Target, H-NS/StpA-binding protein 2 from Edwardsiella (possibly a single domain): MSTIEFLHKFRKVNNSESLEKLFDHLNYSLHDEKEIINMYRAADHRRAELVSGGQLFDLGCVPKEIWHYVV

Starting antibody Fv: VH: DVKLQESGGGLVQPGGSLKLSCAASGFTFSDALMSWVRQTPEKRLEWVAYIRSGTGNAYYPDTVKGRFTISRDNAKNTLYLQMNSLKEDTAMYYCARSGNLFLQHFTLDVWGAGTTVTVSS VL: DIQMTQSPSSLSASLGGKVTITCKASQDIENLLAWYQHKPGKGPRLLIHYANLLAPGIPSRFSGSGSGRDYSFSISNLEPEDIATYYCLQLNDGRTFGGGTKLEIK

A model of the two together, with the target as the first chain:
Amino acid sequence: MSTIEFLHKFRKVNNSESLEKLFDHLNYSLHDEKEIINMYRAADHRRAELVSGGQLFDLGCVPKEIWHYVV
Amino acid sequence: DVKLQESGGGLVQPGGSLKLSCAASGFTFSDALMSWVRQTPEKRLEWVAYIRSGTGNAYYPDTVKGRFTISRDNAKNTLYLQMNSLKEDTAMYYCARSGNLFLQHFTLDVWGAGTTVTVSS
Amino acid sequence: DIQMTQSPSSLSASLGGKVTITCKASQDIENLLAWYQHKPGKGPRLLIHYANLLAPGIPSRFSGSGSGRDYSFSISNLEPEDIATYYCLQLNDGRTFGGGTKLEIK
């Protein structure tokens, strides 16, 4: 499963609590190293969208300053 | 406050075995992805194993796969590296922790000072 | 496996100057690149992650840039404490360190 496919899954939830529950589930269930990296990247991207009031960004297009607010 | 302390290094003959330990403090060990990284005599850094939190799945490069086993004891806050069939493995071995789960996934934000393993006949 | 080519292998610079080190990946690593400082007798220190984000507590005279396969790391206003070996690390597919750059200050 690719980064964009994981991002589509994460975009089905709209708050940090639901996001982290889905992340924890995927983190537990995935075993393939490339899929785990893709999932982690998508999760970080969605975290950036949520701290921006839910604004959607294309992959690779999150403004650098937004990353300072992703914890 | 976050500390990693490696131990168990030493001199070992080719074909021998050695078990390294890494004592961790100052953070929730059970939540962390933990790694072993070595520095060769040529000053190259090589990732030799990591173990995930949660599932405890371990990952190895082909150079050590089948010979090295990474493990963790979350109750003792201790990471281990069992090294068998030692050969071209002389190096300084570092224990390292990954940062939080955001952006720092698989990055190594805290390292120990290392323990030396010497394989010589 | 992704190959990482780090250049130069060594360099010498003056106090207060600026240096730049490069890492080139054999394929796109999508900004999953970190930079480390390593001093003898200590474990490496994380300086930069995600190609250009400073790690906590790292001074702004350290910087990173790049994308795709080509990444750069710079130190401005060089200080004596910057004498070290510097490494890049890619994390996009497996884990590959660059060969290192030994920095000396004359």

The site was largely helical, comprising Asn27, Tyr28, Glu33, Lys34, Ile36, Ile37, Tyr40, Arg41, Asp44, Arg47, Lys64 and Trp67, with Leu30, His31, Val70 and Val71 in loops. Binder residues carry the prefix H: (heavy chain) or L: (light chain), and unprefixed residues belong to the target. Numbering is sequential along each chain and follows no antibody scheme. All structures and binding effects were computed, and none was measured. The starting Fv served as the first lead.

## Trial 1: CDR-H2

The change H:p.Tyr50Glu replaced a tyrosine that hydrogen-bonded to Glu33 and packed against it. The predicted affinity trailed that of the current lead. The variant could not be placed on the target with confidence, so its contacts were unknown. Exchanging a hydrogen-bond donor for a carboxylate probably set like charges against each other.

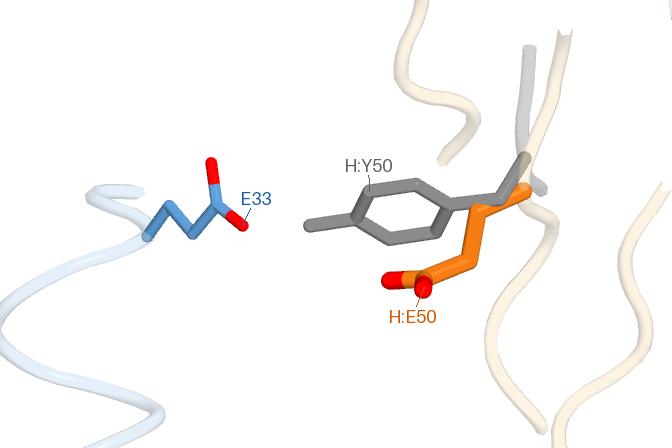
H:p.Tyr50Glu beside Glu33, with the old side chain in gray, the new one in orange and target residues in blue. These views use one predicted model apiece and draw its polar contacts as dashes; the text goes by what most predictions agree on, which may be fewer bonds.

## Trial 2: CDR-H2

H:p.Asn57Asp altered an asparagine that hydrogen-bonded to the loop residue His31. The variant was predicted to outbind the current lead by a wide margin, and the change was carried forward. H:Asp57 kept the hydrogen bond and also packed against His31. Aspartate is about the size of asparagine but a stronger acceptor, which may suit a histidine partner, especially one carrying some positive charge.

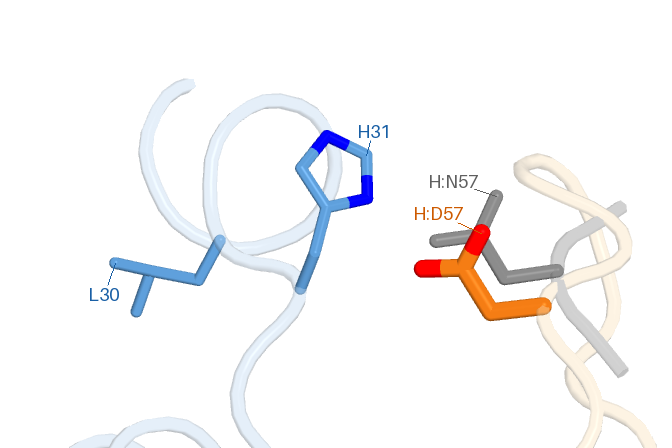
H:p.Asn57Asp with Leu30 and His31.

## Trial 3: CDR-H2

H:p.Arg52Thr/p.Asp57Tyr replaced the aspartate at His31 together with an arginine that hydrogen-bonded to the Asn27 side chain and the backbones of Asn27 and Leu30, and lay against Ile36. Binding was predicted to become much weaker. H:Thr52 still touched Ile36 and H:Tyr57 touched His31, but neither made hydrogen bonds. The pose shifted, separating H:Thr55 from Tyr28 and costing the H:Tyr50 bond to Glu33 and the H:Leu103 packing on Asp44. The lost polar contacts had probably held the Fv in register, although neither change could be blamed individually.

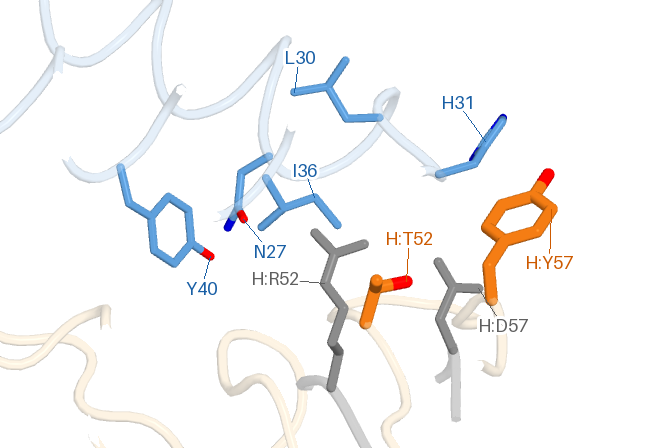
H:p.Arg52Thr/p.Asp57Tyr with Asn27, Leu30, His31, Ile36 and Tyr40.

## Trial 4: CDR-L2

L:p.Asn52Asp changed a residue that rested against Lys64 and hydrogen-bonded to it through its own backbone. The computed affinity fell below that of the current lead. A salt bridge to Lys64 replaced the backbone bond. L:Leu53 lost contact with Lys64, H:Leu103 stopped packing on Asp44, and L:Asn92 traded its backbone bond to Lys34 for a bond to Arg41. A salt bridge with a flexible surface lysine may have been worth too little to offset these losses.

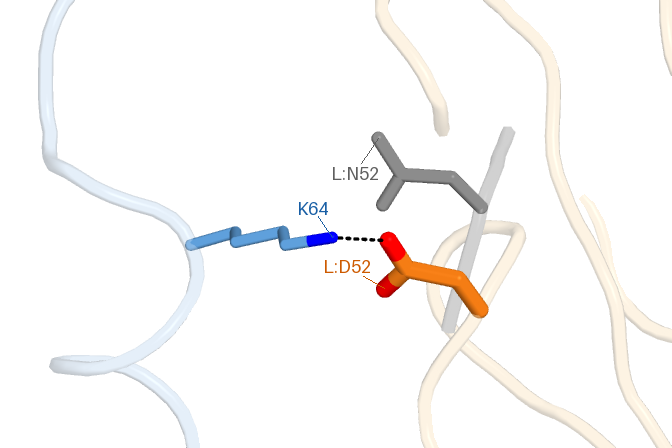
L:p.Asn52Asp beside Lys64.

## Trial 5: CDR-H3

H:p.Phe106Val exchanged a ring that lay against Ile37 and Tyr40 for a small branched side chain. The variant was predicted to underperform the current lead. H:Val106 made no consistent contact with the target. Although still hydrophobic, it was probably too short to cover this nonpolar stretch of helix.

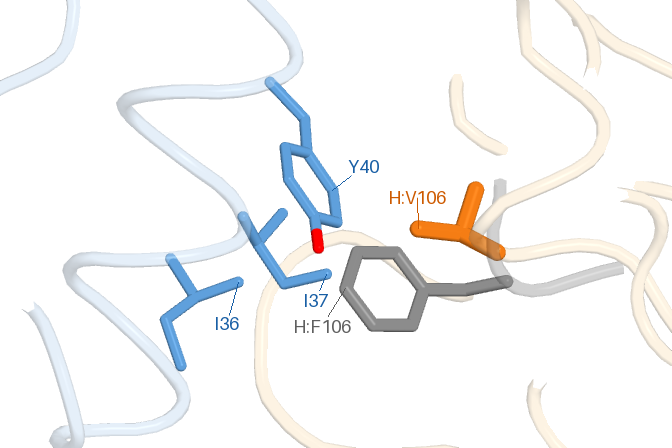
H:p.Phe106Val with Ile36, Ile37 and Tyr40.

## Trial 6: CDR-H3 and CDR-L3

H:p.Phe102Met/L:p.Gly94Asn replaced a phenylalanine in contact with Asp44 and Val70, and a glycine that grazed Glu33. The pair was expected to weaken binding. H:Met102 only brushed Asp44, and L:Asn94 had no lasting contact. H:Leu103 packed against Tyr40 instead of Asp44 and Trp67, while L:Asn92 again swapped its backbone bond to Lys34 for a bond to Arg41. Poorer packing around Val70 and Trp67 was a plausible cause, but the two changes were not separated.

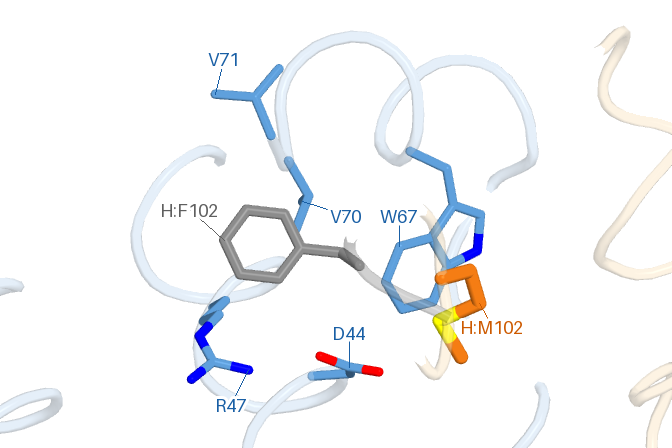
H:p.Phe102Met with Asp44, Arg47, Trp67, Val70 and Val71.

## Trial 7: CDR-H3

H:p.His105Gly removed a side chain that packed against Tyr40 and hydrogen-bonded to Asp44. The predicted affinity was lower than that of the current lead. Both interactions disappeared, as did the L:Asn92 backbone bond to Lys34, although H:Leu101 now reached Val70. The imidazole had apparently served a double purpose, offering a flat face to the tyrosine and a donor to the aspartate.

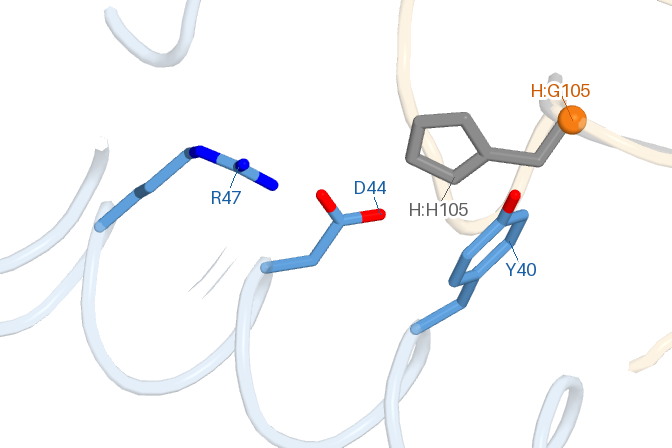
H:p.His105Gly with Tyr40, Asp44 and Arg47.

## Trial 8: CDR-H3 and CDR-L2

H:p.Gln104Ala/L:p.Leu53Phe altered a glutamine with no regular target contact and a leucine lying against Lys64 and Trp67. The variant was predicted to outbind the current lead, and both changes were retained. H:Ala104 likewise stayed clear of the target, and L:Phe53 had the same partners as the leucine. The broader ring may have covered the tryptophan and the lysine's aliphatic stem better, or alanine may have favored the bound loop shape. Neither change was tried alone.

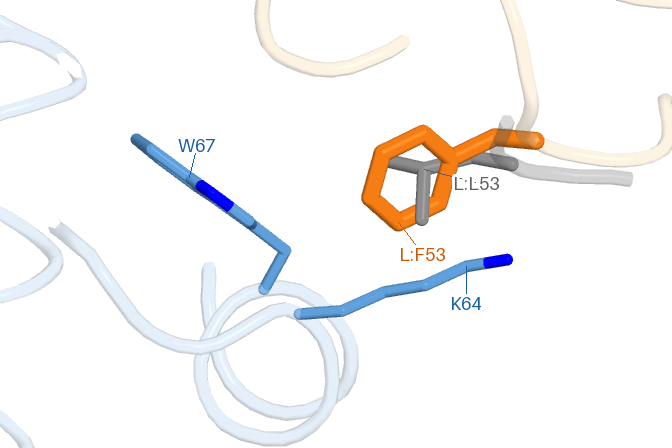
L:p.Leu53Phe with Lys64 and Trp67.

## Trial 9: CDR-H3

H:p.Phe102Ile replaced a phenylalanine that, in the current lead, touched only Trp67. The change was expected to tighten binding and was carried forward. H:Ile102 packed against Asp44, Trp67, Val70 and Val71. H:His105 gained packing on Asp44, while H:Leu103 lost it. The compact, branched side chain seemed to fit between helix and loop better than a flat ring, reaching more of the target despite its smaller size.

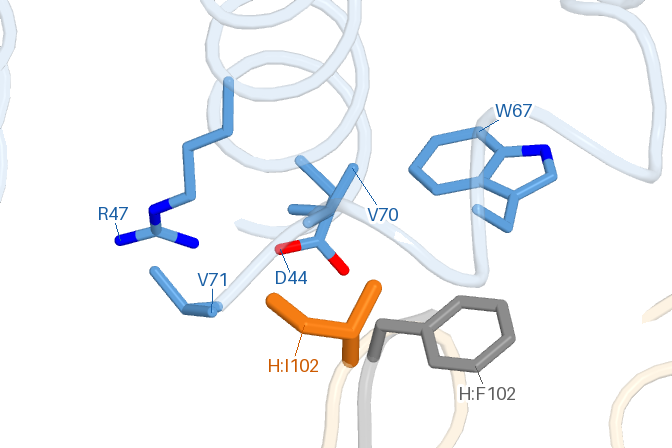
H:p.Phe102Ile with Asp44, Arg47, Trp67, Val70 and Val71.

## Trial 10: CDR-L3

L:p.Asp93Tyr changed an aspartate that had no persistent contact with the target. The predicted affinity roughly equaled that of the current lead, and the change was not adopted. L:Tyr93 packed against Lys34. This contact with a mobile side chain may have added little, or may have been offset by the loss of a negative charge near the lysine.

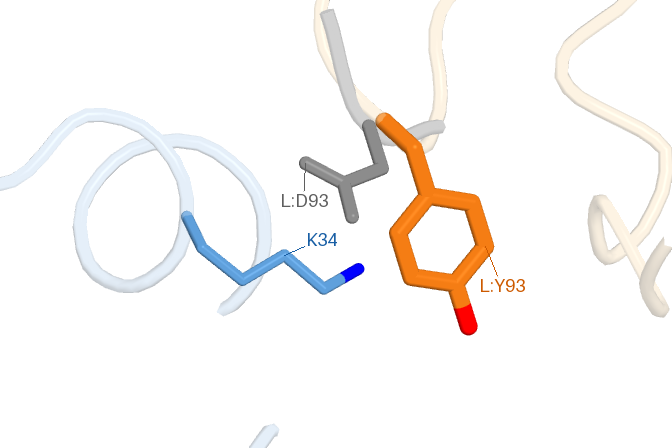
L:p.Asp93Tyr beside Lys34.

## Trial 11: CDR-H3

H:p.His105Lys replaced the histidine that lay against Tyr40 and Asp44 and hydrogen-bonded to the latter. In the model, the variant underperformed the current lead by a large margin. H:Lys105 still touched Tyr40 but did not engage Asp44, despite their opposite charges. New hydrogen bonds to Arg41, from L:Asn92 and the L:Glu30 backbone, did not compensate. As with glycine, the imidazole's fit to Asp44 was probably missed, and nearby Arg47 may also have repelled the lysine.

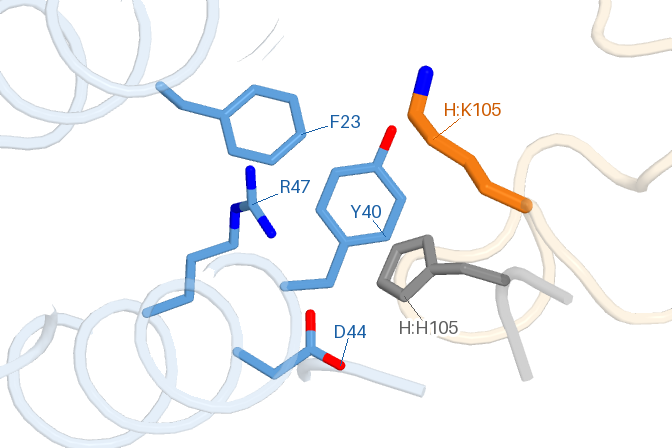
H:p.His105Lys with Phe23, Tyr40, Asp44 and Arg47.

## Trial 12: CDR-H2

H:p.Thr55Lys lengthened and charged a side chain that rested against Tyr28. Binding was predicted to weaken. H:Lys55 found no stable partner on the target. The short threonine had probably supplied a small, well-placed packing surface that the flexible lysine could not reproduce.

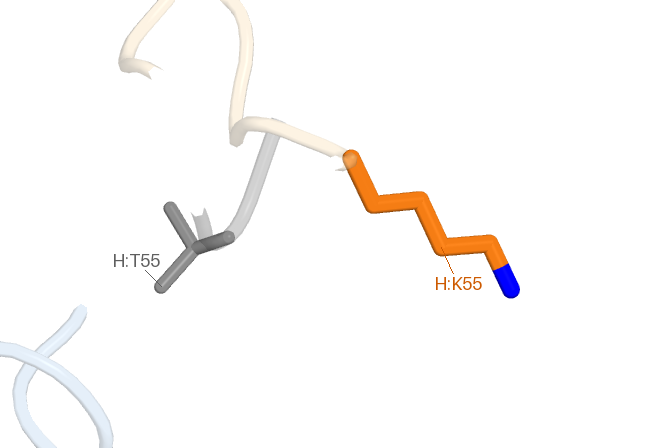
H:p.Thr55Lys, with the old binder laid onto the new pose and no target residue close enough to be drawn.

## Trial 13: CDR-H1 and CDR-H3

H:p.Leu33Trp/p.Ile102Phe enlarged a leucine that did not reliably reach the target and reverted the isoleucine touching Asp44, Trp67, Val70 and Val71. The computed affinity trailed that of the current lead. H:Phe102 again contacted only Trp67. H:Trp33 reached Ile36, but H:Phe106 lost its contact there and H:His105 no longer packed on Asp44. In light of trial 9, the reversion alone could have explained the decline, leaving the tryptophan's effect uncertain.

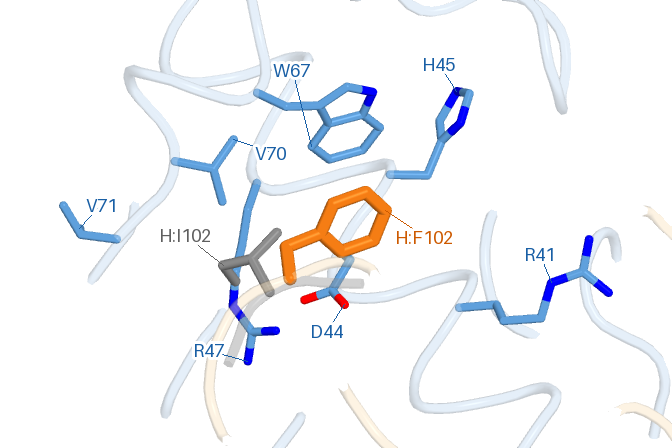
H:p.Ile102Phe with Arg41, Asp44, His45, Arg47, Trp67, Val70 and Val71.

## Trial 14: CDR-H1 and CDR-L2

H:p.Leu33Trp/L:p.Asn52Asp changed the same noncontacting leucine along with the asparagine whose backbone bonded to Lys64. The variant was predicted to bind less well than the current lead. L:Asp52 formed a salt bridge with Lys64, this time keeping the backbone bond. H:Trp33 again touched Ile36, with the same losses at H:Phe106 and H:His105. Their recurrence suggested that the tryptophan displaced existing packing, although the aspartate, unfavorable by itself in trial 4, may have contributed.

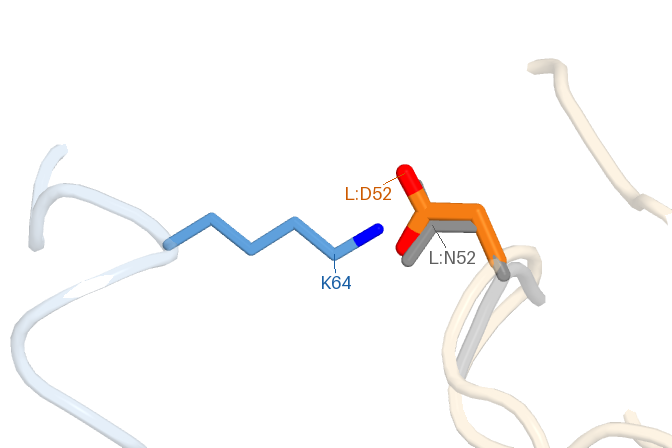
L:p.Asn52Asp next to Lys64.

## Trial 15: CDR-H3

H:p.Asn100His altered an asparagine that had no sustained contact with the target. The change was expected to make binding weaker. H:His100 did not engage the target either, so the contacts left the result unexplained. An effect on loop conformation was possible.

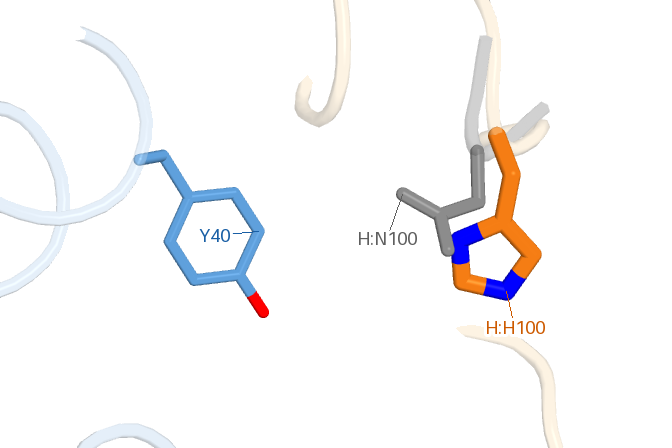
H:p.Asn100His with Tyr40.

## Trial 16: CDR-H2 and CDR-H3

H:p.Tyr59Gln/p.Leu103Phe replaced a tyrosine that hydrogen-bonded to the His31 backbone and lay against Glu33, and a leucine that touched Trp67 and bonded to Asp44 through its backbone. The predicted affinity fell far below that of the current lead. H:Phe103 preserved the leucine's contacts and H:Thr55 gained one with His31, but H:Gln59 lost its hold on the target. The contacts pointed to the missing tyrosine as the likelier cause, though a poor fit of the phenylalanine was not excluded.

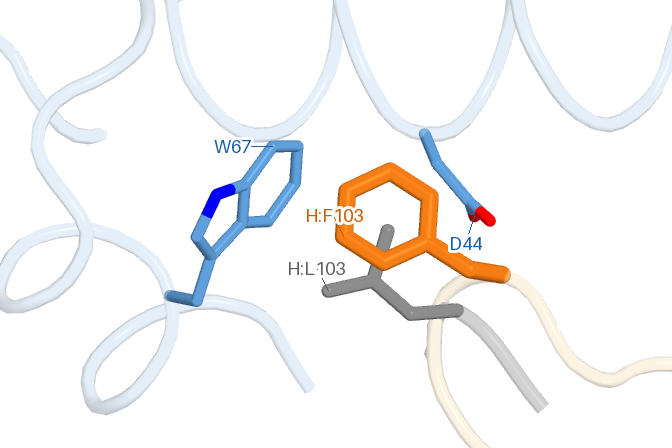
H:p.Leu103Phe with Asp44 and Trp67.

## Final design

The best design was the lead from trial 9, carrying H:p.Asn57Asp/p.Phe102Ile/p.Gln104Ala/L:p.Leu53Phe. It was predicted to bind far more tightly than the starting Fv, and its interface was modelled with confidence.

Final sequence: VH: DVKLQESGGGLVQPGGSLKLSCAASGFTFSDALMSWVRQTPEKRLEWVAYIRSGTGDAYYPDTVKGRFTISRDNAKNTLYLQMNSLKEDTAMYYCARSGNLILAHFTLDVWGAGTTVTVSS VL: DIQMTQSPSSLSASLGGKVTITCKASQDIENLLAWYQHKPGKGPRLLIHYANFLAPGIPSRFSGSGSGRDYSFSISNLEPEDIATYYCLQLNDGRTFGGGTKLEIK

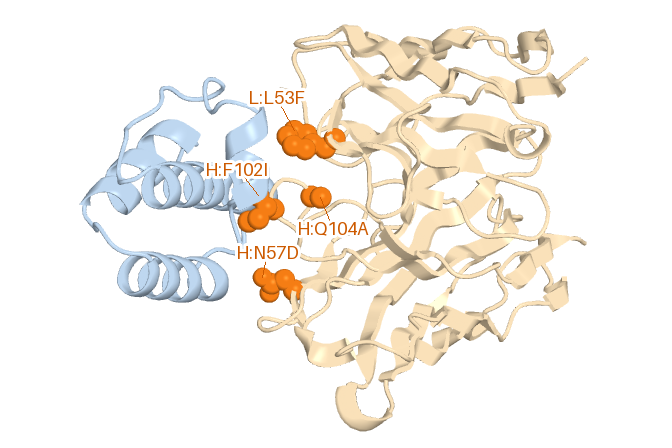
The final complex, with the target in pale blue, the binder in pale orange and the side chains that differ from the start as orange spheres.

## Preferences of the target

From Asn27 to Glu33, the predictions favored well-placed hydrogen-bonding groups. The largest predicted gain came from a short acidic side chain, H:Asp57, at His31. Around it, H:Arg52 and H:Tyr59 bonded to the target backbone, H:Tyr50 bonded to Glu33, and H:Thr55 packed on Tyr28.

From Ile36 to Val71, the predictions favored close shape matching: an aromatic H:Phe106 over Ile36, Ile37 and Tyr40, an imidazole at H:His105 spanning Tyr40 and Asp44, and a branched aliphatic H:Ile102 against Trp67, Val70 and Val71. Trp67 was also covered by H:Leu103 and by L:Phe53, which was favored only as tested, together with H:Ala104. Salt bridges from L:Glu30 to Arg41 and from L:Arg95 to Glu33, and hydrogen bonds from L:Asn92 to Lys34, completed the interface but were never varied directly.

The predictions disfavored an acid facing Glu33, small replacements for H:His105 or H:Phe106, lysine in place of H:Thr55 or H:His105, histidine in place of H:Asn100, and variants that stripped hydrogen bonds from CDR-H2. New contacts were not enough in themselves: designs with a salt bridge to Lys64 or a tryptophan at Ile36 gave up existing packing and were predicted to bind more weakly.